Designing a nanobody against an MD-2-related protein from Trichomonas vaginalis

An exposed beta sheet poses an awkward chemical problem, because its greasy, polar and charged side chains sit close together. A binder that covers one kind tends to cover its neighbours too. The site on the MD-2-related lipid-recognition domain-containing protein from Trichomonas vaginalis was such a surface, a set of strands bordered by loops.

The target sequence was: MFSFLLFLTAAEGGEQFVKTQYKQCPGQTKQYFQIKKFEIYHPLDTRGMNLVIQLIAELNHKVQEPYLEVQLINSRIPFQRLLDPLCRPGILICPASFSQVVYGVQIPVPPTLPVGNYNIRLIFRERNDRLACYEAPINVKDLDIEKLHREEYDKWERQELEALHDESEDVE

The starting nanobody, 116 residues long, was: EVQLVESGGGQVETGGSLRLSCQASGSTSGININAWFRQRPGKEREFVATIVKTDNFTTYGSSVKGRFTISRDNAKSTVYLQMNSLKPEDTAVYYCYALAGSVQSWGQGTQVTVSS

Structure prediction before any mutation:
């Protein structure tokens, strides 16, 4: 497991979530959802991989059936888009007001996407309204295949050694 | 895959305290967010408390803030809910929750009953 900053050099799985700098989208007026925690799970900016986002948000207004739209965007053009209903157990019981939202989502980074700087845009929506909007920068990089194979092999090897250790202790 | 098992529920008088435990097993290293939810009689399941592994950030539902404390022991893969100054309206089934990536896991619930 490696840190987000150094491609898994020191991180464990749960520790791969990294606090992400974010801001309100330009021109957004409503802020019915206020993000309290926005973290991205590694690997988050490698082509051909899934970007994993976790967030905690506070709802401060009445809503009926809100959705979250997640975009991978370069200025004006979304290269990847996901619409996900929020009215589900463990996320939000609707209609709702004044509650906490705990949410996780995966969005694929297309393998053909040019490397470079992009934004993840989170748009809270209901029918034709944008209830809130936030952006966070990401850098899309090439996948380092040799590093990933080494990491998978090291993980597998540790699991095998732990299994043999447990069996030895049981016998003794 | 993550399995969650709650314990520590029971019956207590108003003003009393209980400590709930949630033991996680399976692929627990991927869990970054833990939470407690509850379902009071005749009500929808509602948020109680959340803790984030990366920086121990916590947040609480307004009805329990100041009385309940969520914590976790990473070595034991266990999450706790310390419930103090209990009231009859805290009577509910309490559910443990874990979020690993985008995958939710739930416990089966433990009953807490607060008598007058």
């Amino acid at each position: 497991m490696f840190s987000f900053l150094l491609f898994l050099t020191a991180a464990e799985g749960g520790e791969q979530f990294v606090k992400t700098q974010y801001k309100q989208c330009p021109g957004q007026t409503k802020q019915y959802f206020q993000i309290k925690k926005f973290e991205i799970y590694h690997p988050l900016d490698t082509r051909g991989m899934n970007l994993v986002i976790q967030l905690i948000a506070e709802l401060n207004h009445k809503v009926q059936e809100p959705y979250l739209e997640v975009q991978l965007i370069n200025s004006r053009i979304p290269f990847q888009r996901l619409l996900d209903p929020l009215c589900r157990p463990g996320i939000l019981i609707c209609p709702a007001s004044f509650s906490q939202v705990v949410y996780g989502v995966q969005i694929p980074v297309p393998p053909t996407l040019p490397v470079g700087n992009y934004n993840i845009r989170l748009i809270f929506r209901e029918r034709n309204d944008r209830l809130a909007c936030y952006e966070a920068p990401i850098n899309v990089k090439d996948l380092d295949i040799e590093k990933l194979h080494r990491e998978e092999y090291d993980k597998w090897e540790r699991q095998e050694l732990e299994a043999l250790h447990d069996e030895s202790e049981d016998v003794e | 895959e993550v399995q969650l098992v709650e314990s520590g529920g029971g019956q207590v008088e108003t003003g009393g305290s209980l400590r709930l435990s949630c033991q996680a097993s399976g692929s627990t290293s991927g869990i970054n967010i833990n939470a407690w939810f509850r379902q009071r009689p005749g009500k929808e399941r509602e948020f109680v408390a959340t803790i984030v592994k990366t920086d121990n950030f916590t947040t609480y539902g307004s009805s329990v803030k100041g009385r309940f404390t969520i914590s976790r022991d990473n070595a034991k893969s266990t999450v706790y809910l310390q419930m103090n100054s209990l009231k009859p309206e805290d009577t509910a089934v309490y559910y443990c929750y874990a979020l690993a990536g985008s995958v939710q896991s739930w416990g089966q619930g433990t009953q807490v009953t607060v008598s007058s």

All structures and binding outcomes here were computational predictions, and none was measured. Residues were numbered sequentially along each chain, without an antibody numbering scheme. A script chose the swaps, and each mutant was compared with the parent sequence, meaning the best design up to that point.

The first mutant, G30R+G101F, was expected to enhance affinity. In the binder's CDR3 loop, G101 had offered only a backbone hydrogen bond to target Q54. F101 kept that bond and laid its ring against target F17, Y41 and V52. In CDR1, G30 had grazed target G13 and G14, while R30 found no stable partner. Covering a hydrophobic patch with the ring seemed the likelier source of the gain, although the swaps were not tested separately. Both entered the parent sequence.

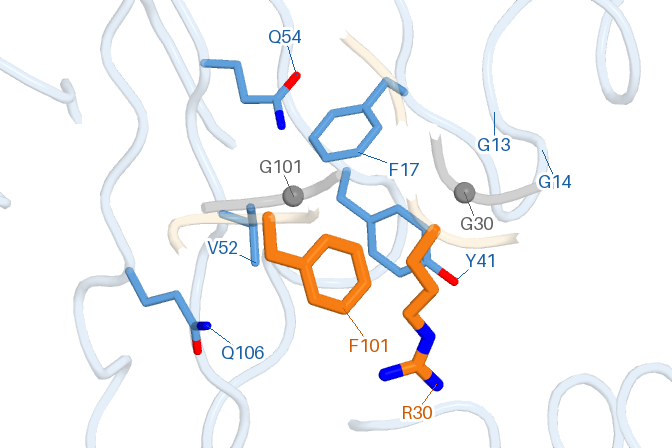
G101F and G30R are shown with target G13, G14, F17, Y41 and V52, with old side chains gray, new ones orange and target residues blue. Throughout, dashed lines are the polar contacts of just the one model drawn; the text counts only contacts that most of the models share.

V52I+T54S+Y97M was expected to reduce affinity sharply, and was dropped. In CDR2, I52 kept the valine's contact with target K37 and also reached I56. Binder S54 preserved a hydrogen bond to target E39 but lacked the threonine's packing against F17 and E39. In CDR3, M97 still touched target V102 but gave up G90. Hydrogen bonds shifted elsewhere too, appearing at target Q100 and disappearing between binder N32 and target E39, and between binder Q104 and the backbone of target P89. No single swap could be blamed.

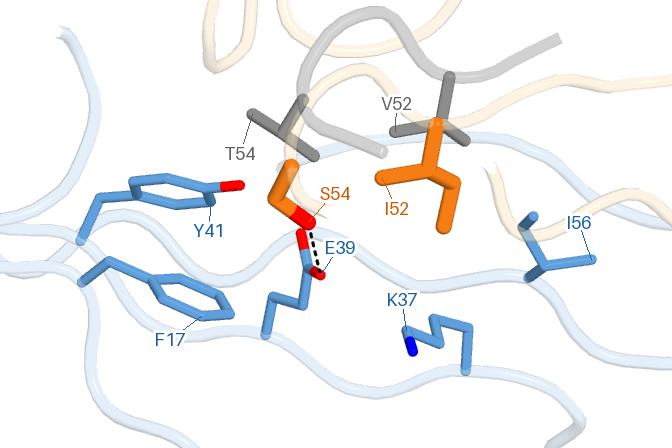
T54S and V52I are shown with target F17, K37, E39, Y41 and I56.

With S102A, the prediction was for enhanced affinity. This CDR3 serine had rested against target G104 and V105 and formed a hydrogen bond with Q106. Alanine kept the packing without that bond, and an unfavorable approach between binder D55 and target E39, both negative, also disappeared. A hydroxyl must shed water to enter an interface, so its hydrogen bond may not have repaid the cost. A102 was carried forward.

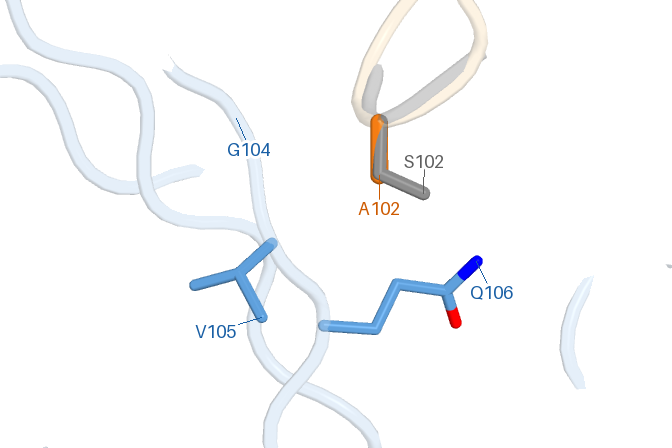
S102A is shown beside target G104, V105 and Q106, with the old binder laid onto the new pose.

F57E+Y97W+Q104R was expected to reduce affinity greatly. In the parent sequence, binder F57 lay across target K36, K37 and I56, binder Y97 touched target V102, and binder Q104 hydrogen-bonded to the backbone of target P89. The mutant could not be placed reliably on the target, so its new contacts were unknown. Losing a ring, enlarging another or disturbing the hydrogen bond could each have contributed, and none of the swaps was kept.

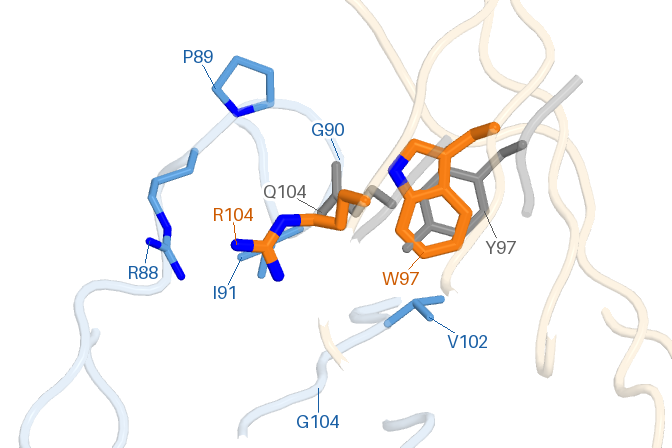
Q104R and Y97W are shown with target R88, P89, G90, I91 and V102.

The single swap T50E was also expected to reduce affinity steeply. This CDR2 threonine had sat against target I56, and the glutamate version yielded no trustworthy bound structure. A longer, charged side chain was probably hard to accommodate against a hydrocarbon surface that offered nothing in place of water. T50 stayed.

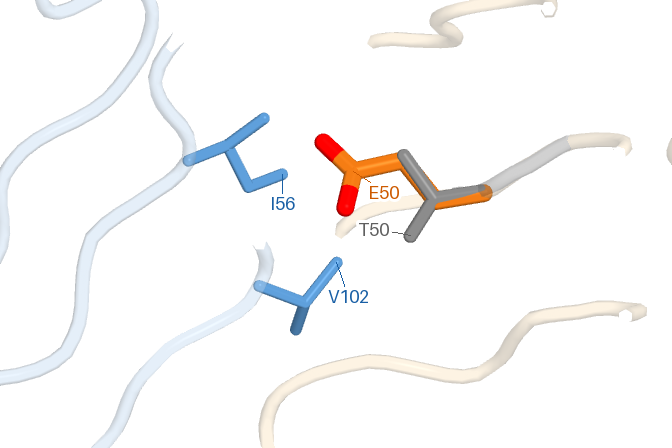
T50E is shown near target I56 and V102, with the mutant laid onto the earlier design's pose.

T54S+A100V was expected to leave affinity about unchanged. Binder S54 again kept the hydrogen bond to target E39 while losing the threonine's packing, and binder position 100 only brushed target Q54 as either alanine or valine. Nearby contacts were traded: binder T50 moved from target I56 to V102, for example, and binder N32 lost its bond to target E39 while settling against Q54. The gains and losses appeared to balance, and the parent sequence was retained.

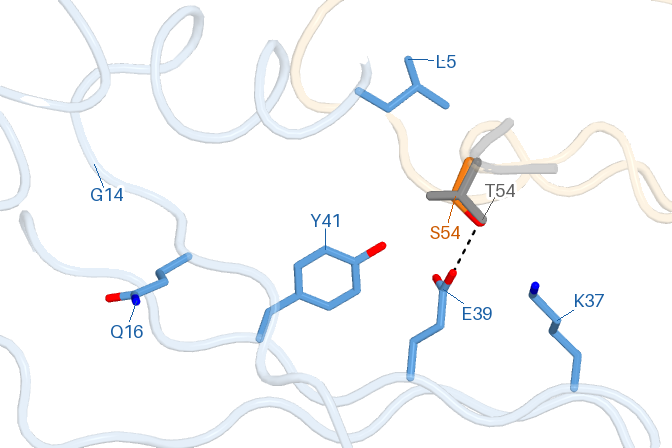
T54S is shown with target Q16, K37, E39 and Y41.

For L99D, a large reduction in affinity was expected. The CDR3 leucine had leaned on target Q54, and with aspartate there was no dependable model of the complex. Although glutamine has a polar tip, its methylene groups and flat amide can support a hydrophobic neighbour. A short, charged side chain plausibly lost that fit and was costly to bury. The swap was discarded.

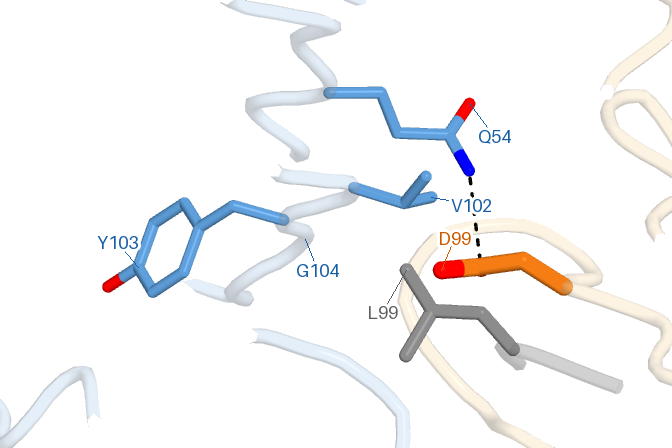
L99D is shown with target Q54, V102, Y103 and G104.

D55P was expected to reduce affinity severely and was set aside. In CDR2, D55 had formed a salt bridge with target K37. Proline removed the negative charge and also restricted the shapes available to the backbone. Because the mutant's bound position was uncertain, the lost charge pair could not be distinguished from a distorted loop as the cause.

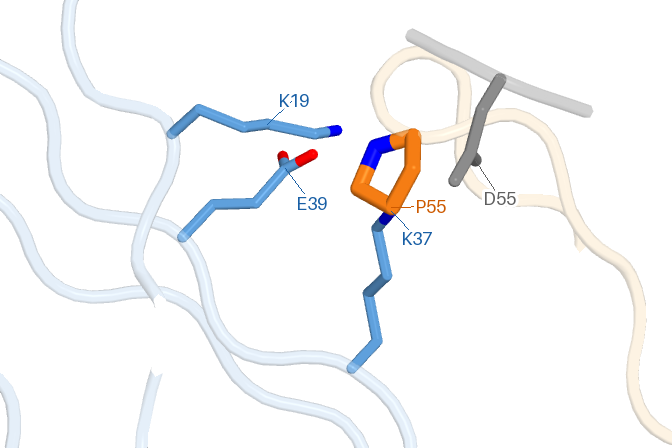
D55P is shown near target K19, K37 and E39, with the mutant laid onto the earlier design's pose.

N32G+T54S+A100V was expected to enhance affinity. In CDR1, N32 had hydrogen-bonded to target E39, Y41 and Q54, whereas G32 merely skimmed F17 and Q54. Binder S54 still bonded to target E39, and V100 remained at the margin. New packing appeared between binder T50 and target V102, binder V52 and target I56, and binder T59 and target Q100.

Since T54S+A100V had made little difference to the same parent sequence, the comparison pointed to N32G, at least in their company. Glycine may have let the neighbouring residues settle closer, or spared the cost of burying an amide. All three swaps were carried forward.

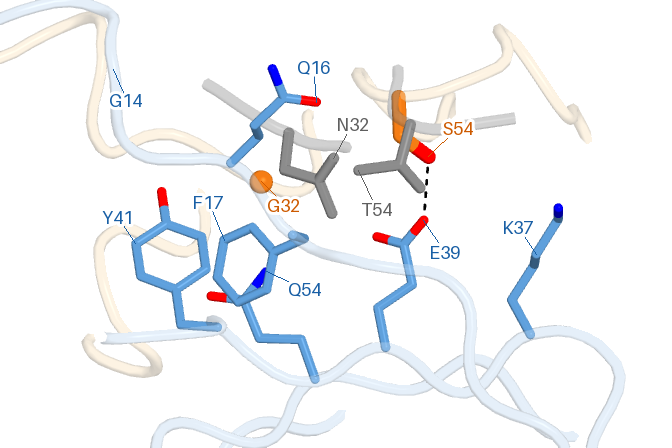
T54S and N32G are shown with target F17, K37, E39, Y41 and Q54.

Y97S was expected to reduce affinity. The binder's tyrosine had reached target V102, but the much shorter serine made no lasting contact. Hydrogen bonds from binder T59 to target Q100 and from binder Q104 to the backbone of target P89 vanished as well. This suggested that the ring both covered the valine and helped to position other parts of the interface, and Y97 remained in place.

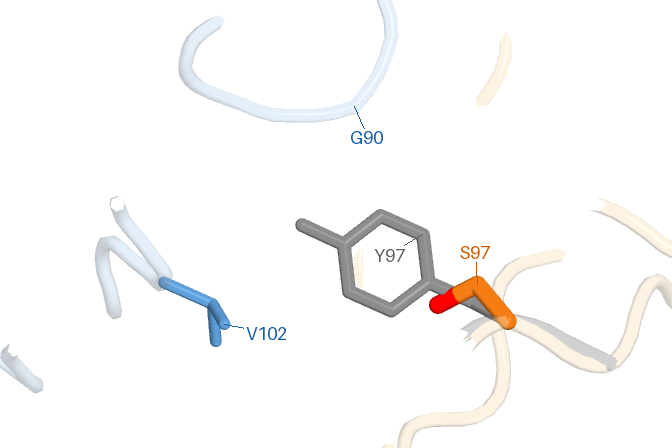
Y97S is shown with target G90 and V102.

A steep fall in affinity was predicted for F57R. The binder's phenylalanine had covered target K36, K37 and I56, and the arginine mutant gave no convincing bound arrangement. Lysines have long hydrocarbon stems that can support a ring, but their tips are positive. Arginine probably sacrificed the packing while bringing like charges together, and it was not adopted.

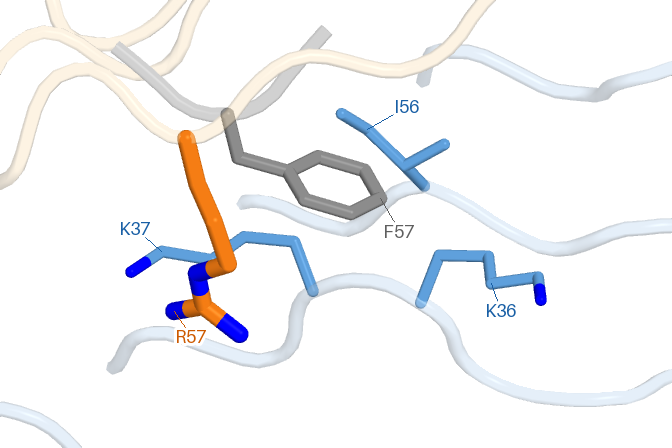
F57R is shown with target K36, K37 and I56.

At the same position, F57Y was expected to have little effect on affinity. Tyrosine lay against target K36, K37 and I56 just as phenylalanine had. The aromatic ring therefore seemed to be the useful feature, with the added hydroxyl bringing no clear benefit. The parent sequence kept F57.

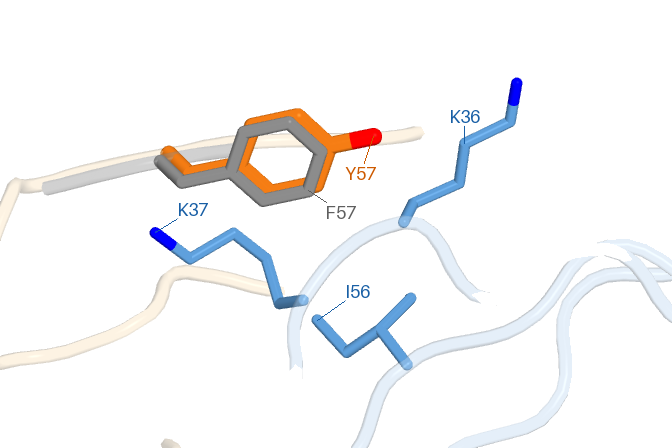
F57Y is shown beside target K36, K37 and I56.

S29R left the expected affinity essentially level. This CDR1 serine had made only glancing contact with target A11 and E12, and arginine formed no persistent interaction. A nearby glutamate was apparently not enough to secure a salt bridge at the edge of the site, so S29 stayed.

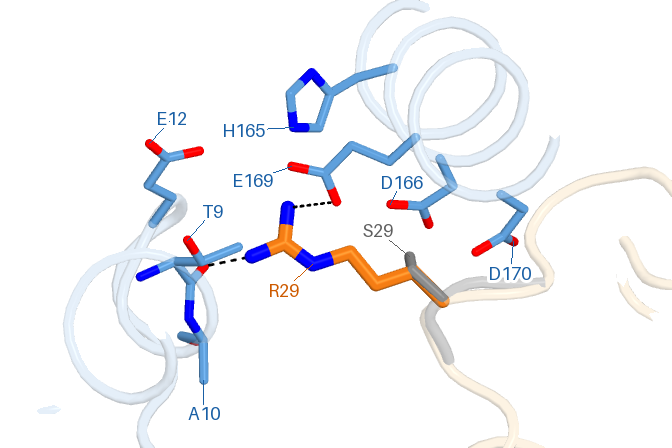
S29R is shown near target T9, A10, E12, D166 and E169, with the old binder laid onto the new pose.

F101G+A102S, which restored two starting residues in CDR3, was expected to reduce affinity. Binder F101 had packed against target Y41 and V52 and by now made a backbone hydrogen bond to Q106, while glycine only grazed the surface. Binder S102 still met target G104 and V105 but lacked the backbone bond that A102 made to target Q54. Binder T50 also lost contact with target I56. The result agreed with the earlier gains without showing which reversal mattered more, and F101 and A102 were retained.

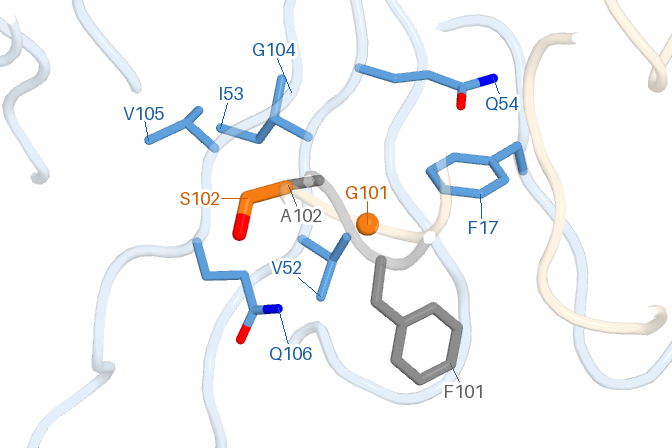
A102S and F101G are shown with target F17, V52, Q54, G104, V105 and Q106.

A102P was expected to reduce affinity greatly. Proline touched target G104, V105 and Q106, but the backbone hydrogen bond to target Q54 was gone, consistent with proline having no amide hydrogen to donate. Farther away, binder T50, V52 and F57 all lost contact with target I56. A new salt bridge between binder D55 and target K19 did not compensate. The constrained backbone may have shifted the way the whole nanobody sat, and the swap was rejected.

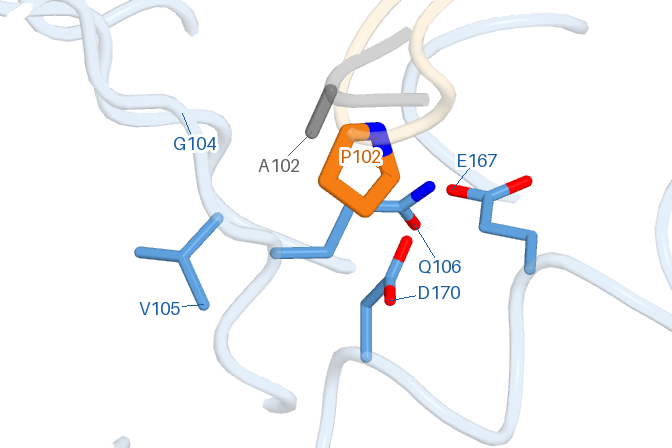
A102P is shown near target G104, V105 and Q106, with the old binder laid onto the new pose.

With I33V, affinity was expected to stay much the same. The CDR1 isoleucine had touched target I56 and V102, and the smaller valine rested against target Q54 instead. One packing arrangement seemed able to stand in for the other, and the parent sequence kept I33.

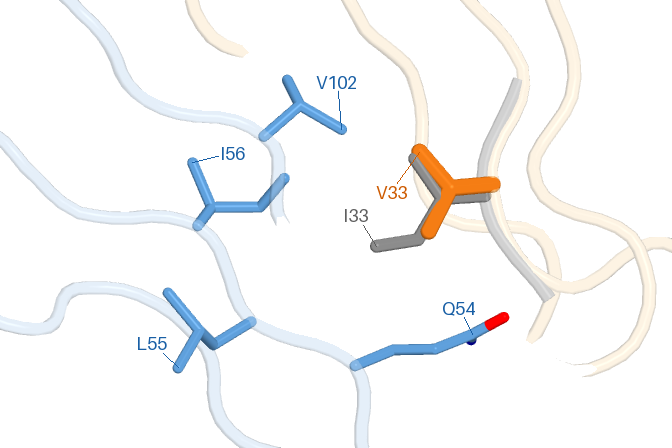
I33V is shown with target Q54, L55, I56 and V102.

The best design overall carried G30R+N32G+T54S+A100V+G101F+S102A. Together these swaps were expected to enhance affinity greatly over the starting nanobody, and the interface was predicted with confidence.

Its sequence was: EVQLVESGGGQVETGGSLRLSCQASGSTSRIGINAWFRQRPGKEREFVATIVKSDNFTTYGSSVKGRFTISRDNAKSTVYLQMNSLKPEDTAVYYCYALVFAVQSWGQGTQVTVSS

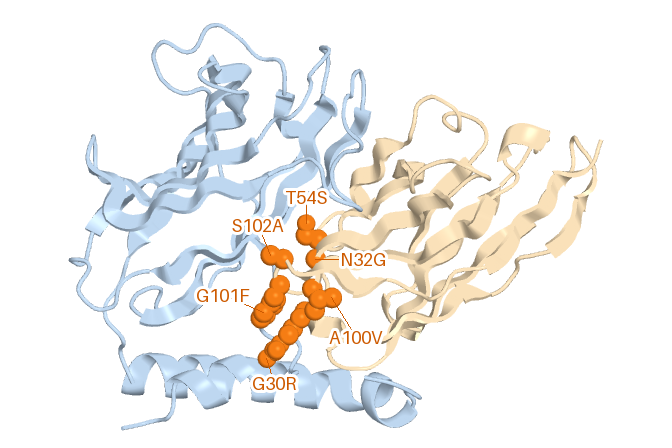
The whole final complex is shown with the target pale blue, the binder pale orange and the side chains that differ from the start as orange spheres.

Taken together, the predictions favored a binder that covered the sheet with hydrophobic and aromatic side chains. That meant a ring at binder position 101 over target Y41 and V52, phenylalanine or tyrosine at 57 across target K36, K37 and I56, tyrosine at 97 on target V102, and leucine at 99 against target Q54. Uncharged residues at binder 33 and 50 suited the patch around target I56 and V102. The framework residues F37, E44, F47 and W106 also met the target, but were never varied.

Among polar contacts, the favored design paired binder D55 with target K37, a hydroxyl at binder 54 with target E39, binder T59 with target Q100, and binder Q104 with the backbone of target P89. At binder 32 and 102, the predictions preferred glycine and alanine to the original hydrogen-bonding side chains. They argued against negative charge at binder 50 or 99, arginine at 57, serine at 97, and proline at 55 or 102.